The target is a DNA-binding protein from Chromobacterium: MTYPTKCQYTVRPTLSTDEFAKAVGLRSPSIRKSYSRKGHALGIQPIKLPNGKLRWPLDKIEQLLTGAQQ

The starting binder is a nanobody, numbered sequentially rather than by an antibody scheme: QVQLQESGGGLVQAGGSLRLSCAASGSIEGYYALGWYRQAPGKEREFVAAIKRGGELNYADSVKGRFTISRDNAKNTVYLQMNSLKPEDTAVYYCAVFRSGYTLIAYWGQGTQVTVSS

Predicted complex (target, then binder):
Amino acid sequence: MTYPTKCQYTVRPTLSTDEFAKAVGLRSPSIRKSYSRKGHALGIQPIKLPNGKLRWPLDKIEQLLTGAQQ
Amino acid sequence: QVQLQESGGGLVQAGGSLRLSCAASGSIEGYYALGWYRQAPGKEREFVAAIKRGGELNYADSVKGRFTISRDNAKNTVYLQMNSLKPEDTAVYYCAVFRSGYTLIAYWGQGTQVTVSS
């Protein structure tokens, strides 16, 4: 395995479902219900971890809250 | 902790104007974003307008050209000037301020009702 001469890190912060709900002014059960039914909440698709927990991308939440397009 | 209080809502005829105010209990400088959102009965809360740190303004397509977001840092107040109102603008309007870093922290107001009659 060959490493590059400069180490590059790609870090994409994510939020828990509780953190996401608080950020958008909703309750966690509402977010979970939307995900269960549609595979997303507020148009944001979460990352599902091997342990089943959902991680919500911070950058997508910021874009939603500020009206920025993808 | 910042507390936000919206005011200026009410009943208005289509074509009319309203100006919403959002008074903060502390400084609104340094936040990642300040914004207005609305929620009609039976619908999800939706984005209306925002000011990002650095001054960038964004509007939902449905309100562009009719609504103007602004701020007065000295008064710790965010405004939404709403012109050419339509019945579909009827909703509870919420203001919010956000900090962003490794996480996102939001402070939300309790909302003010805007009702636009035809």
């Amino acid at each position: 395995m060959t490493y590059p001469t400069k180490c590059q890190y790609t870090v994409r912060p994510t939020l828990s479902t509780d953190e996401f709900a608080k950020a958008v002014g909703l309750r966690s059960p509402s977010i979970r219900k939307s995900y269960s039914r549609k595979g997303h909440a507020l148009g944001i698709q979460p990352i599902k971890l091997p342990n089943g927990k959902l991680r919500w991308p911070l950058d997508k939440i910021e874009q939603l809250l500020t009206g920025a397009q993808q | 902790q910042v507390q936000l209080q919206e005011s200026g809502g009410g009943l208005v005829q289509a074509g009319g104007s309203l100006r919403l105010s959002c008074a903060a209990s502390g400084s609104i400088e340094g936040y990642y974003a300040l914004g207005w959102y609305r929620q009609a009965p039976g619908k999800e809360r939706e984005f209306v307008a925002a000011i990002k740190r650095g001054g960038e303004l964004n509007y939902a397509d449905s309100v562009k050209g009719r609504f103007t977001i602004s701020r007065d840092n000295a008064k710790n107040t965010v405004y939404l000037q709403m012109n050419s109102l339509k019945p579909e603008d009827t909703a509870v309007y919420y203001c919010a301020v956000f900090r962003s870093g490794y996480t996102l922290i939001a402070y939300w107001g309790q909302g003010t009702q805007v009702t636009v009659s035809s």

The site is mostly helical, with target residues Ala23, Val24, Leu58 and Leu65 offering a hydrophobic surface beside Glu62 and Thr66. The binder covers it with its CDR loops and framework. All structures and binding effects here are computed, not measured. Each step is compared with the baseline, the best design so far.

## Position 102

The binder's CDR3 residue Tyr102 only grazes target Pro13 and Leu58. Does Y102P help or hurt?

Neither, the prediction says. Proline makes the same faint contacts, and binder Thr103 picks up target Leu15. The aromatic ring probably contributes little.

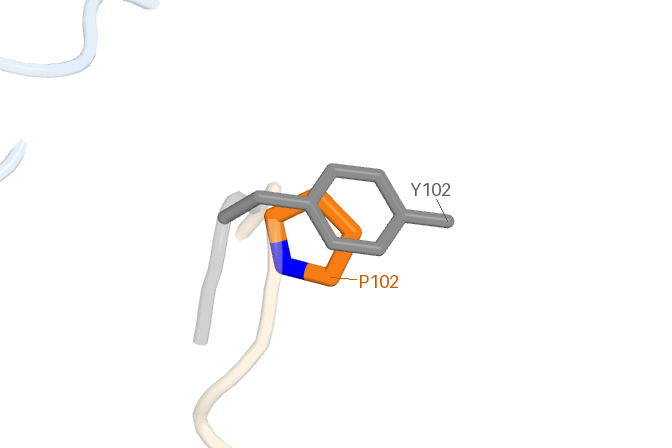
Y102P, with old side chains gray, new ones orange and target residues blue throughout, though none is near enough to draw here. In every panel, a dashed line is a polar contact in that particular model; a bond that most other predictions lack is treated as absent in the text.

## Positions 52, 58 and 98

In the binder's CDR2, Lys52 rests on target Thr66, while Asn58 hydrogen-bonds to that residue's backbone and touches Gly67. In CDR3, Phe98 meets target Leu65. What should K52F, N58H and F98W do together?

They are expected to diminish binding sharply. No reliable complex emerges. Three larger rings may crowd this patch, but none can be blamed individually.

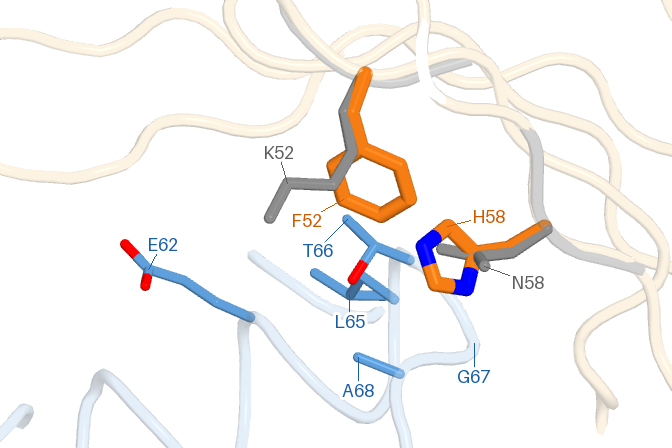
N58H and K52F, overlaid on the earlier pose near target Leu65, Thr66 and Gly67.

## Position 32

The binder's Tyr32, in CDR1, lies against target Glu62 and Thr66. Does Y32P leave binding intact?

Predicted binding changes much for the worse, with no dependable placement. Proline removes the ring and restricts the backbone, which may distort the loop.

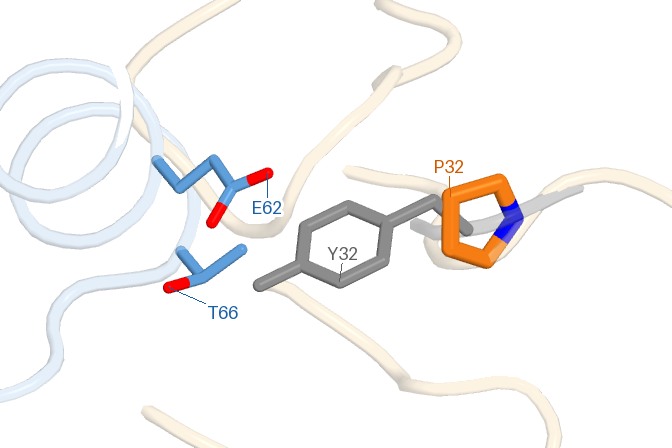
Y32P, overlaid on the earlier pose beside target Glu62 and Thr66.

## Position 100

The binder's Ser100, in CDR3, hydrogen-bonds to target Glu62. Is S100R favourable?

Yes, by prediction, and it becomes the baseline. Arginine lies along Glu62 and forms a salt bridge with it, the likely source of the gain. Binder Thr103 and Trp108 also reach target Leu15 and Leu65 respectively, while binder Leu104 leaves Ala23 and Leu58.

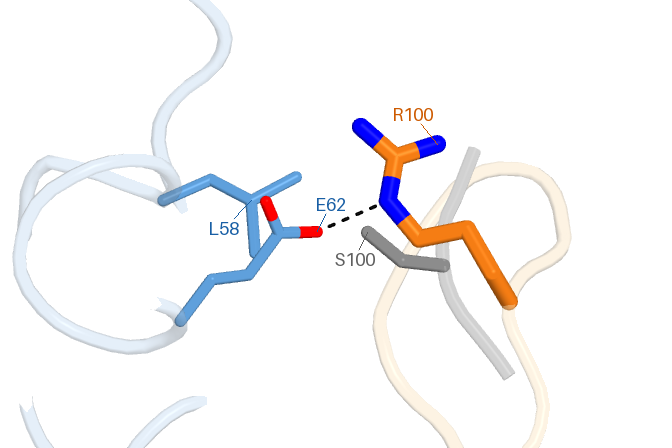
S100R with target Leu58 and Glu62.

## Position 104

The binder's Leu104, in CDR3, now sits against target Glu62. How does L104Y compare?

It probably underperforms the baseline by a wide margin. Tyrosine reaches target Leu58, Glu62 and Leu65, but the contacts just gained by binder Thr103 and Trp108 vanish. The bulky ring may displace its neighbours.

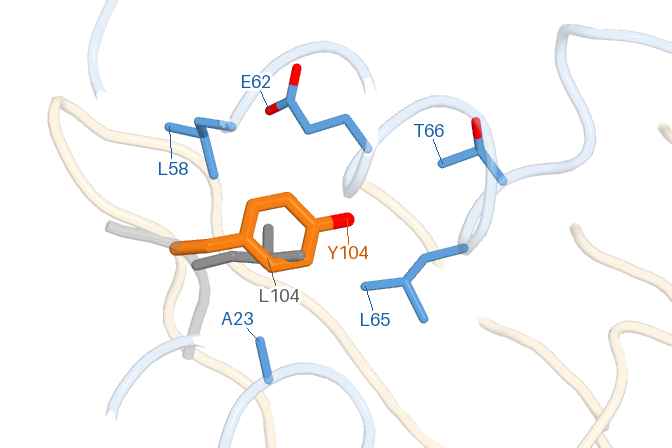
L104Y among target Ala23, Leu58, Glu62 and Leu65.

## Positions 32, 102 and 103

In this baseline, binder Tyr32 only brushes target Glu62 and Thr66, Tyr102 skims Leu58, and Thr103 leans on Leu15. How does a variant with Y32H, Y102I and T103K bind?

About as tightly as the baseline in the model, so it is not kept. His32 has no lasting contact and Ile102 stays marginal. Lys103 retains Leu15 and forms a salt bridge with target Glu19, but nears the positive target Arg55, which may cancel the benefit. Binder Arg100 also shifts toward target Leu58 and Asp59.

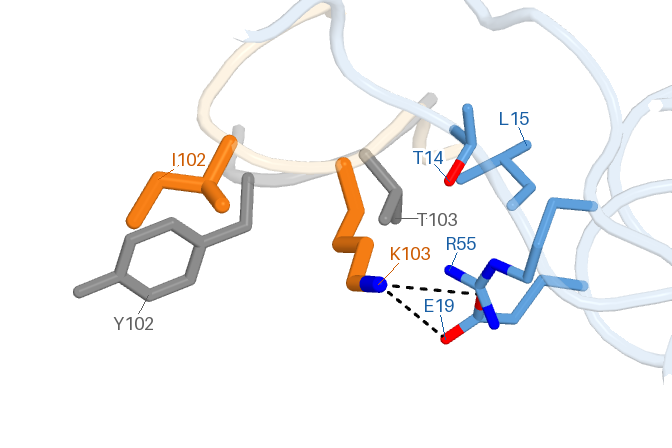
T103K and Y102I with target Leu15, Glu19 and Arg55.

## Position 98

The binder's Phe98 rests on target Leu65. Does F98W alone help or hurt?

It hurts predicted binding. Tryptophan keeps Leu65 and adds target Thr66, and binder Leu104 regains Ala23 and Leu58. Those added contacts don't explain the loss, though the larger ring may fit awkwardly.

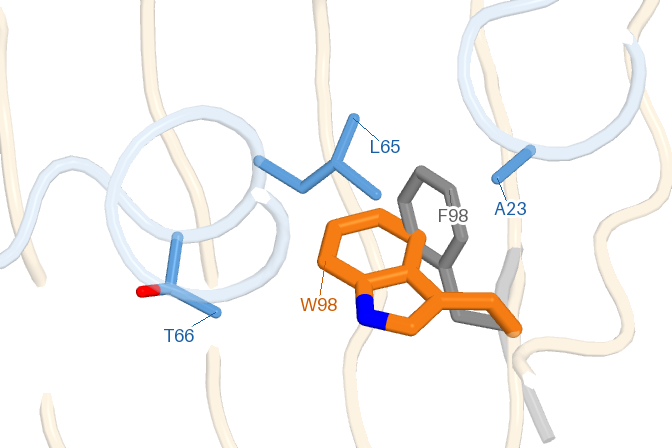
F98W beside target Ala23, Leu65 and Thr66.

## Position 106

The binder's Ala106, in CDR3, touches target Ala23. What effect should A106G have?

It is expected to enhance binding, and joins Arg100 in the baseline. Glycine only skims target Lys22 and Ala23, but binder framework residue Arg45 gains a hydrogen bond to the backbone of target Val24. Removing the methyl group may let the surfaces settle closer.

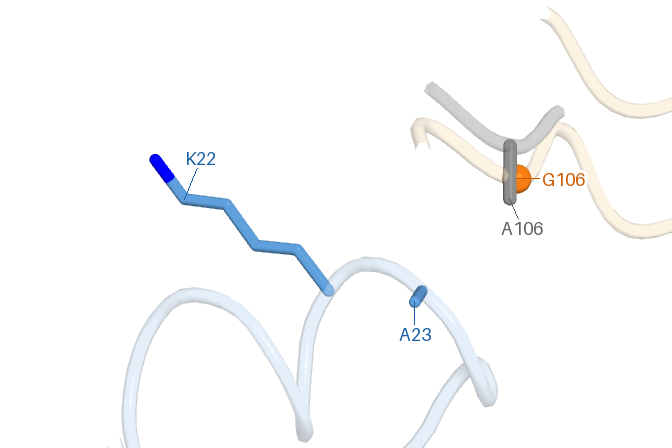
A106G next to target Lys22 and Ala23.

## Position 33

The binder's Ala33, in CDR1, makes faint contact with target Thr66. Does A33M change binding?

Yes, for the worse in the prediction. Methionine reaches target Leu65 and Thr66, but binder Ala50 and Lys52 lose Thr66, and Asn58 loses Gly67. The longer side chain seems to wedge CDR2 away.

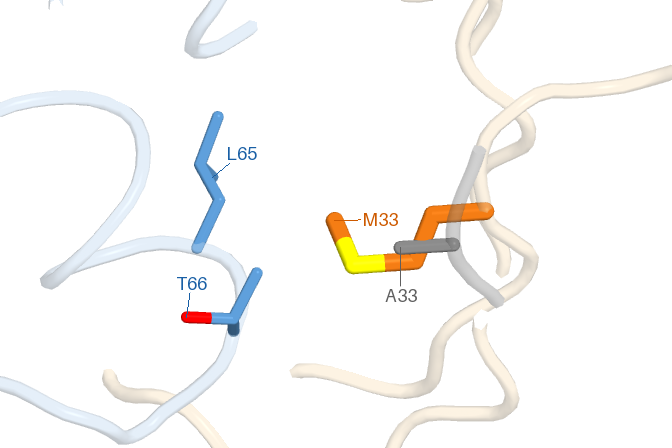
A33M with target Leu65 and Thr66.

## A polar residue at 33

Is A33Q, which puts an amide where binder Ala33 grazes target Thr66, favourable?

No, it is predicted to be strongly unfavourable. Glutamine touches Thr66 and hydrogen-bonds to the backbone of target Leu65, yet binder Ala50 loses Thr66 and Asn58 loses Gly67. Polar or greasy, a long side chain here appears to disturb CDR2.

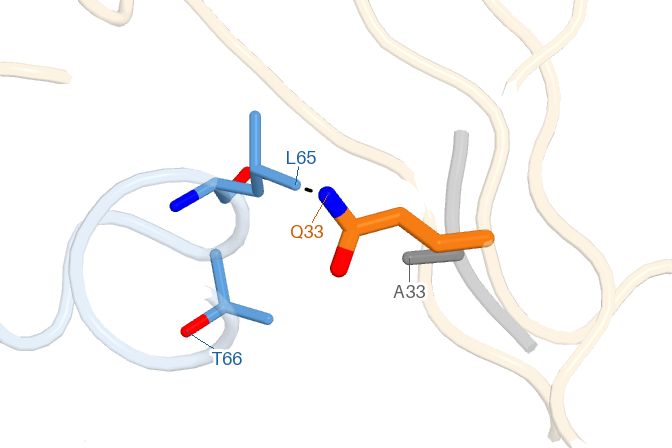
A33Q with target Leu65 and Thr66.

## A charge at 102

The binder's Tyr102 still only brushes target Leu58. How does Y102D compare?

It probably matches the baseline, which stays. Aspartate makes no persistent contact, suggesting that this position lies at the interface's edge.

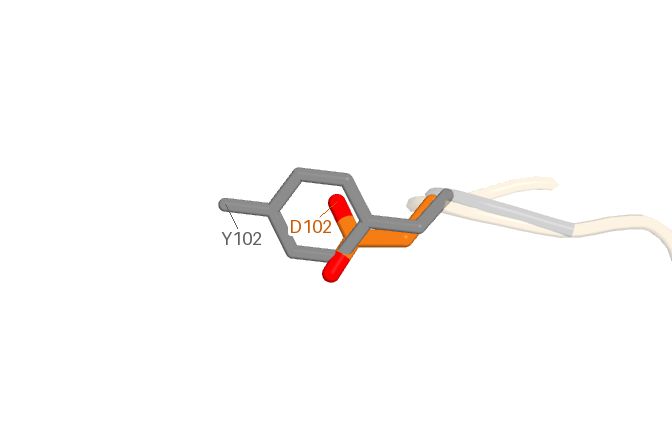
Y102D, with no target residue near enough to draw.

## Positions 52, 104 and 106

Binder Lys52 touches target Thr66, Leu104 now meets Ala23 and Leu58, and Gly106 skims Lys22 and Ala23. How does a variant with K52I, L104I and G106A bind?

Far more weakly, the model suggests, and without a credible pose. G106A undoes an earlier gain, and the branched isoleucines may fit poorly, but this step cannot separate their effects.

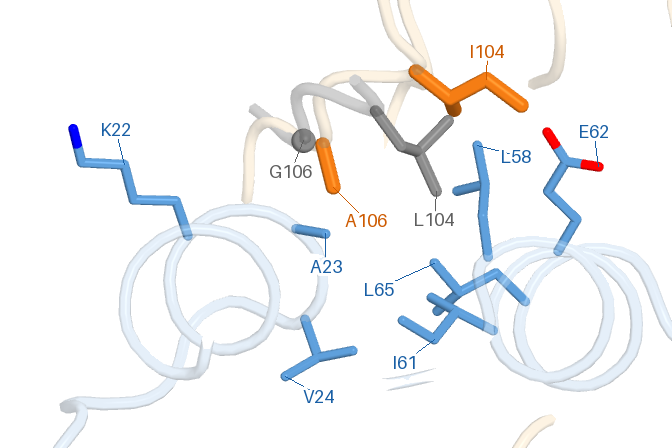
L104I and G106A, overlaid on the earlier pose near target Lys22, Ala23, Leu58 and Leu65.

## Position 103

The binder's Thr103, in CDR3, leans on target Leu15. Does T103L help or hurt?

Neither, by prediction, so threonine stays. Leucine makes the same contact, and its extra hydrophobic surface apparently buys nothing.

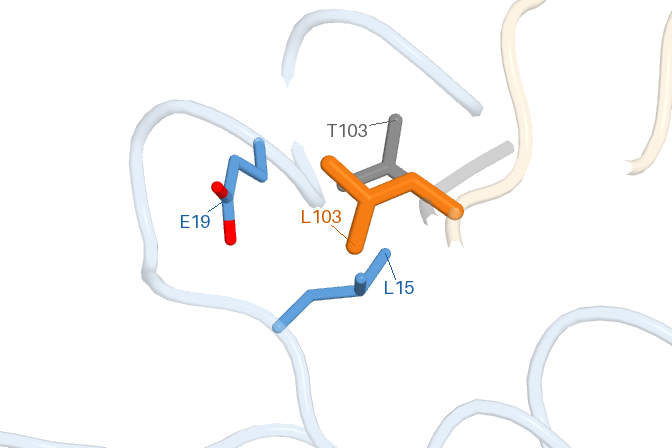
T103L with target Leu15 and Glu19.

## Positions 98, 100 and 104

Binder Phe98 meets target Leu65, Arg100 pairs with Glu62, and Leu104 touches Ala23 and Leu58. What should F98N, R100T and L104M do?

They are expected to diminish binding greatly. Asn98 still touches Leu65 and Met104 spreads to target Leu15 and Leu65, but Thr100 hardly reaches Glu62 and binder Thr103 loses Leu15. The missing salt bridge and a polar group against Leu65 are both plausible causes.

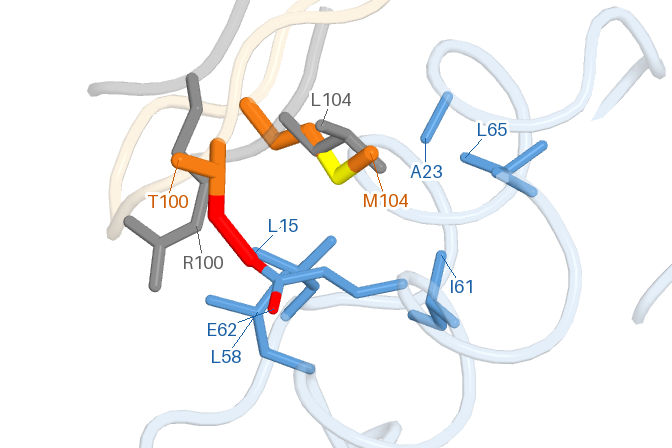
L104M and R100T with target Leu15, Ala23, Leu58, Glu62 and Leu65.

## Positions 98, 99 and 102

In the binder's CDR3, Phe98 rests on target Leu65, Arg99 has no regular partner, and Tyr102 grazes Leu58. Do F98L, R99E and Y102P change binding?

They change it for the better in the model, and all three enter the baseline. Leu98 keeps Leu65, Glu99 has no lasting contact, and Pro102 stays marginal. Binder Tyr32 gains a hydrogen bond to target Glu62, and Leu104 adds Ile61 and Glu62, while Arg100 no longer lies along Glu62. The loop may seat better, though no single swap can take the credit.

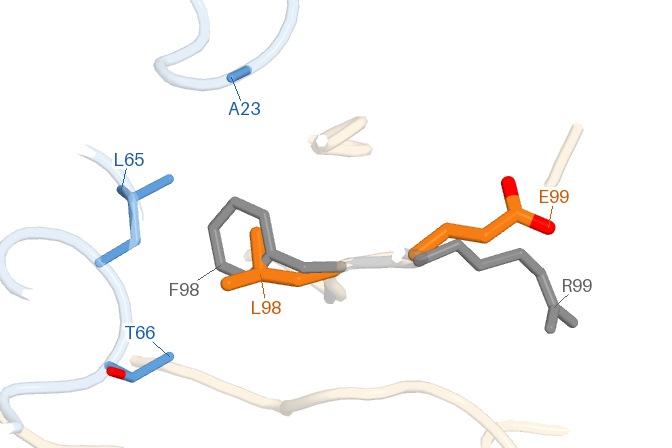
F98L and R99E near target Ala23, Leu65 and Thr66.

## A ring at 106

The binder's Gly106 lightly touches target Lys22 and Ala23. Is G106Y favourable?

No, predicted binding falls steeply, and no trustworthy complex forms. With glycine already favoured over alanine, there is probably too little room for a ring.

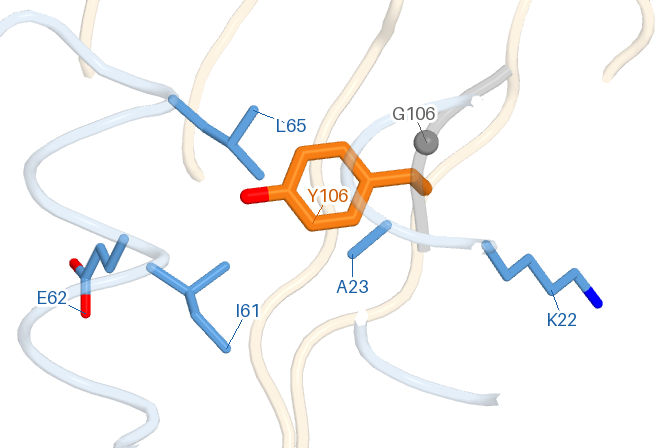
G106Y near target Lys22, Ala23, Ile61 and Leu65.

## Position 52

The binder's Lys52 lies against target Thr66. How does K52I compare on its own?

It probably falls far short of the baseline, with no convincing pose. Lysine's flexible, charged chain may suit this spot better than a stiff hydrophobic one. That would also fit both earlier combinations that replaced it.

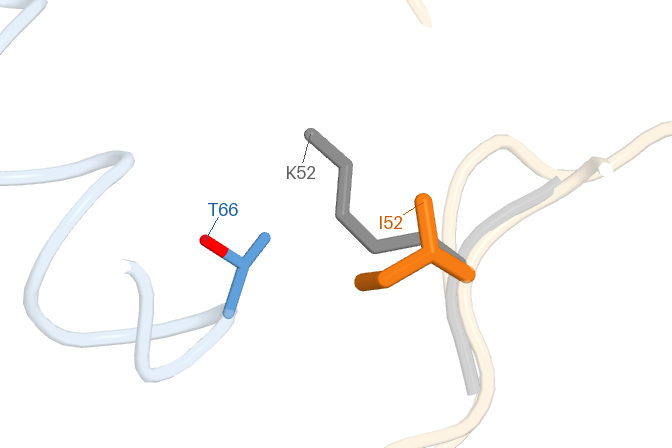
K52I, overlaid on the earlier pose beside target Thr66.

## What this target wants

The best design carries F98L, R99E, S100R, Y102P and A106G, and is predicted to bind far better than the start, with a confidently modelled interface: QVQLQESGGGLVQAGGSLRLSCAASGSIEGYYALGWYRQAPGKEREFVAAIKRGGELNYADSVKGRFTISRDNAKNTVYLQMNSLKPEDTAVYYCAVLERGPTLIGYWGQGTQVTVSS

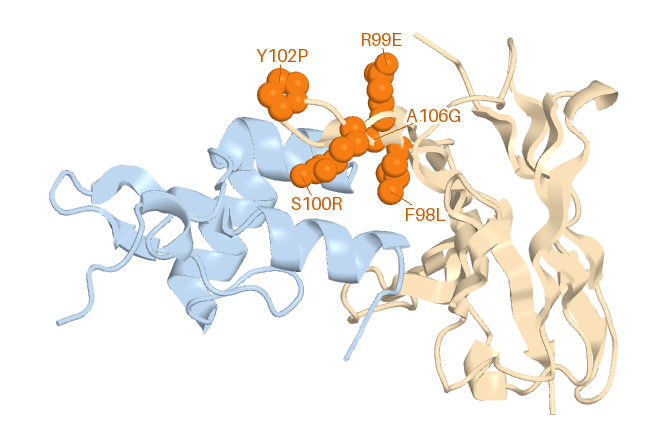
The final complex, target pale blue and binder pale orange, with side chains that differ from the start as orange spheres.

The predictions favour moderately sized hydrophobic residues at binder positions 98 and 104, with leucines covering target Leu65, Ala23, Leu58 and Ile61. Target Glu62 suits polar partners. Binder Tyr32 hydrogen-bonds to it, and Arg100 helps when introduced, although it is not among the final design's main contacts.

The binder's framework carries much of the remaining interface. Tyr37 and Phe47 meet target Leu65, Glu44 pairs with Lys38, and Arg45 and Trp108 hydrogen-bond to the backbone from Ala23 to Gly25. In CDR2, Ala50, Lys52 and Asn58 hold target Thr66 and Gly67.

On the binder, the models favour keeping lysine at 52, alanine at 33 and glycine at 106, while 102 and 103 tolerate variety. They disfavour proline at 32, isoleucine at 52, tryptophan at 98, tyrosine at 104 or 106, and long side chains at 33. On this surface, a bigger side chain often gains contacts of its own while costing its neighbours theirs.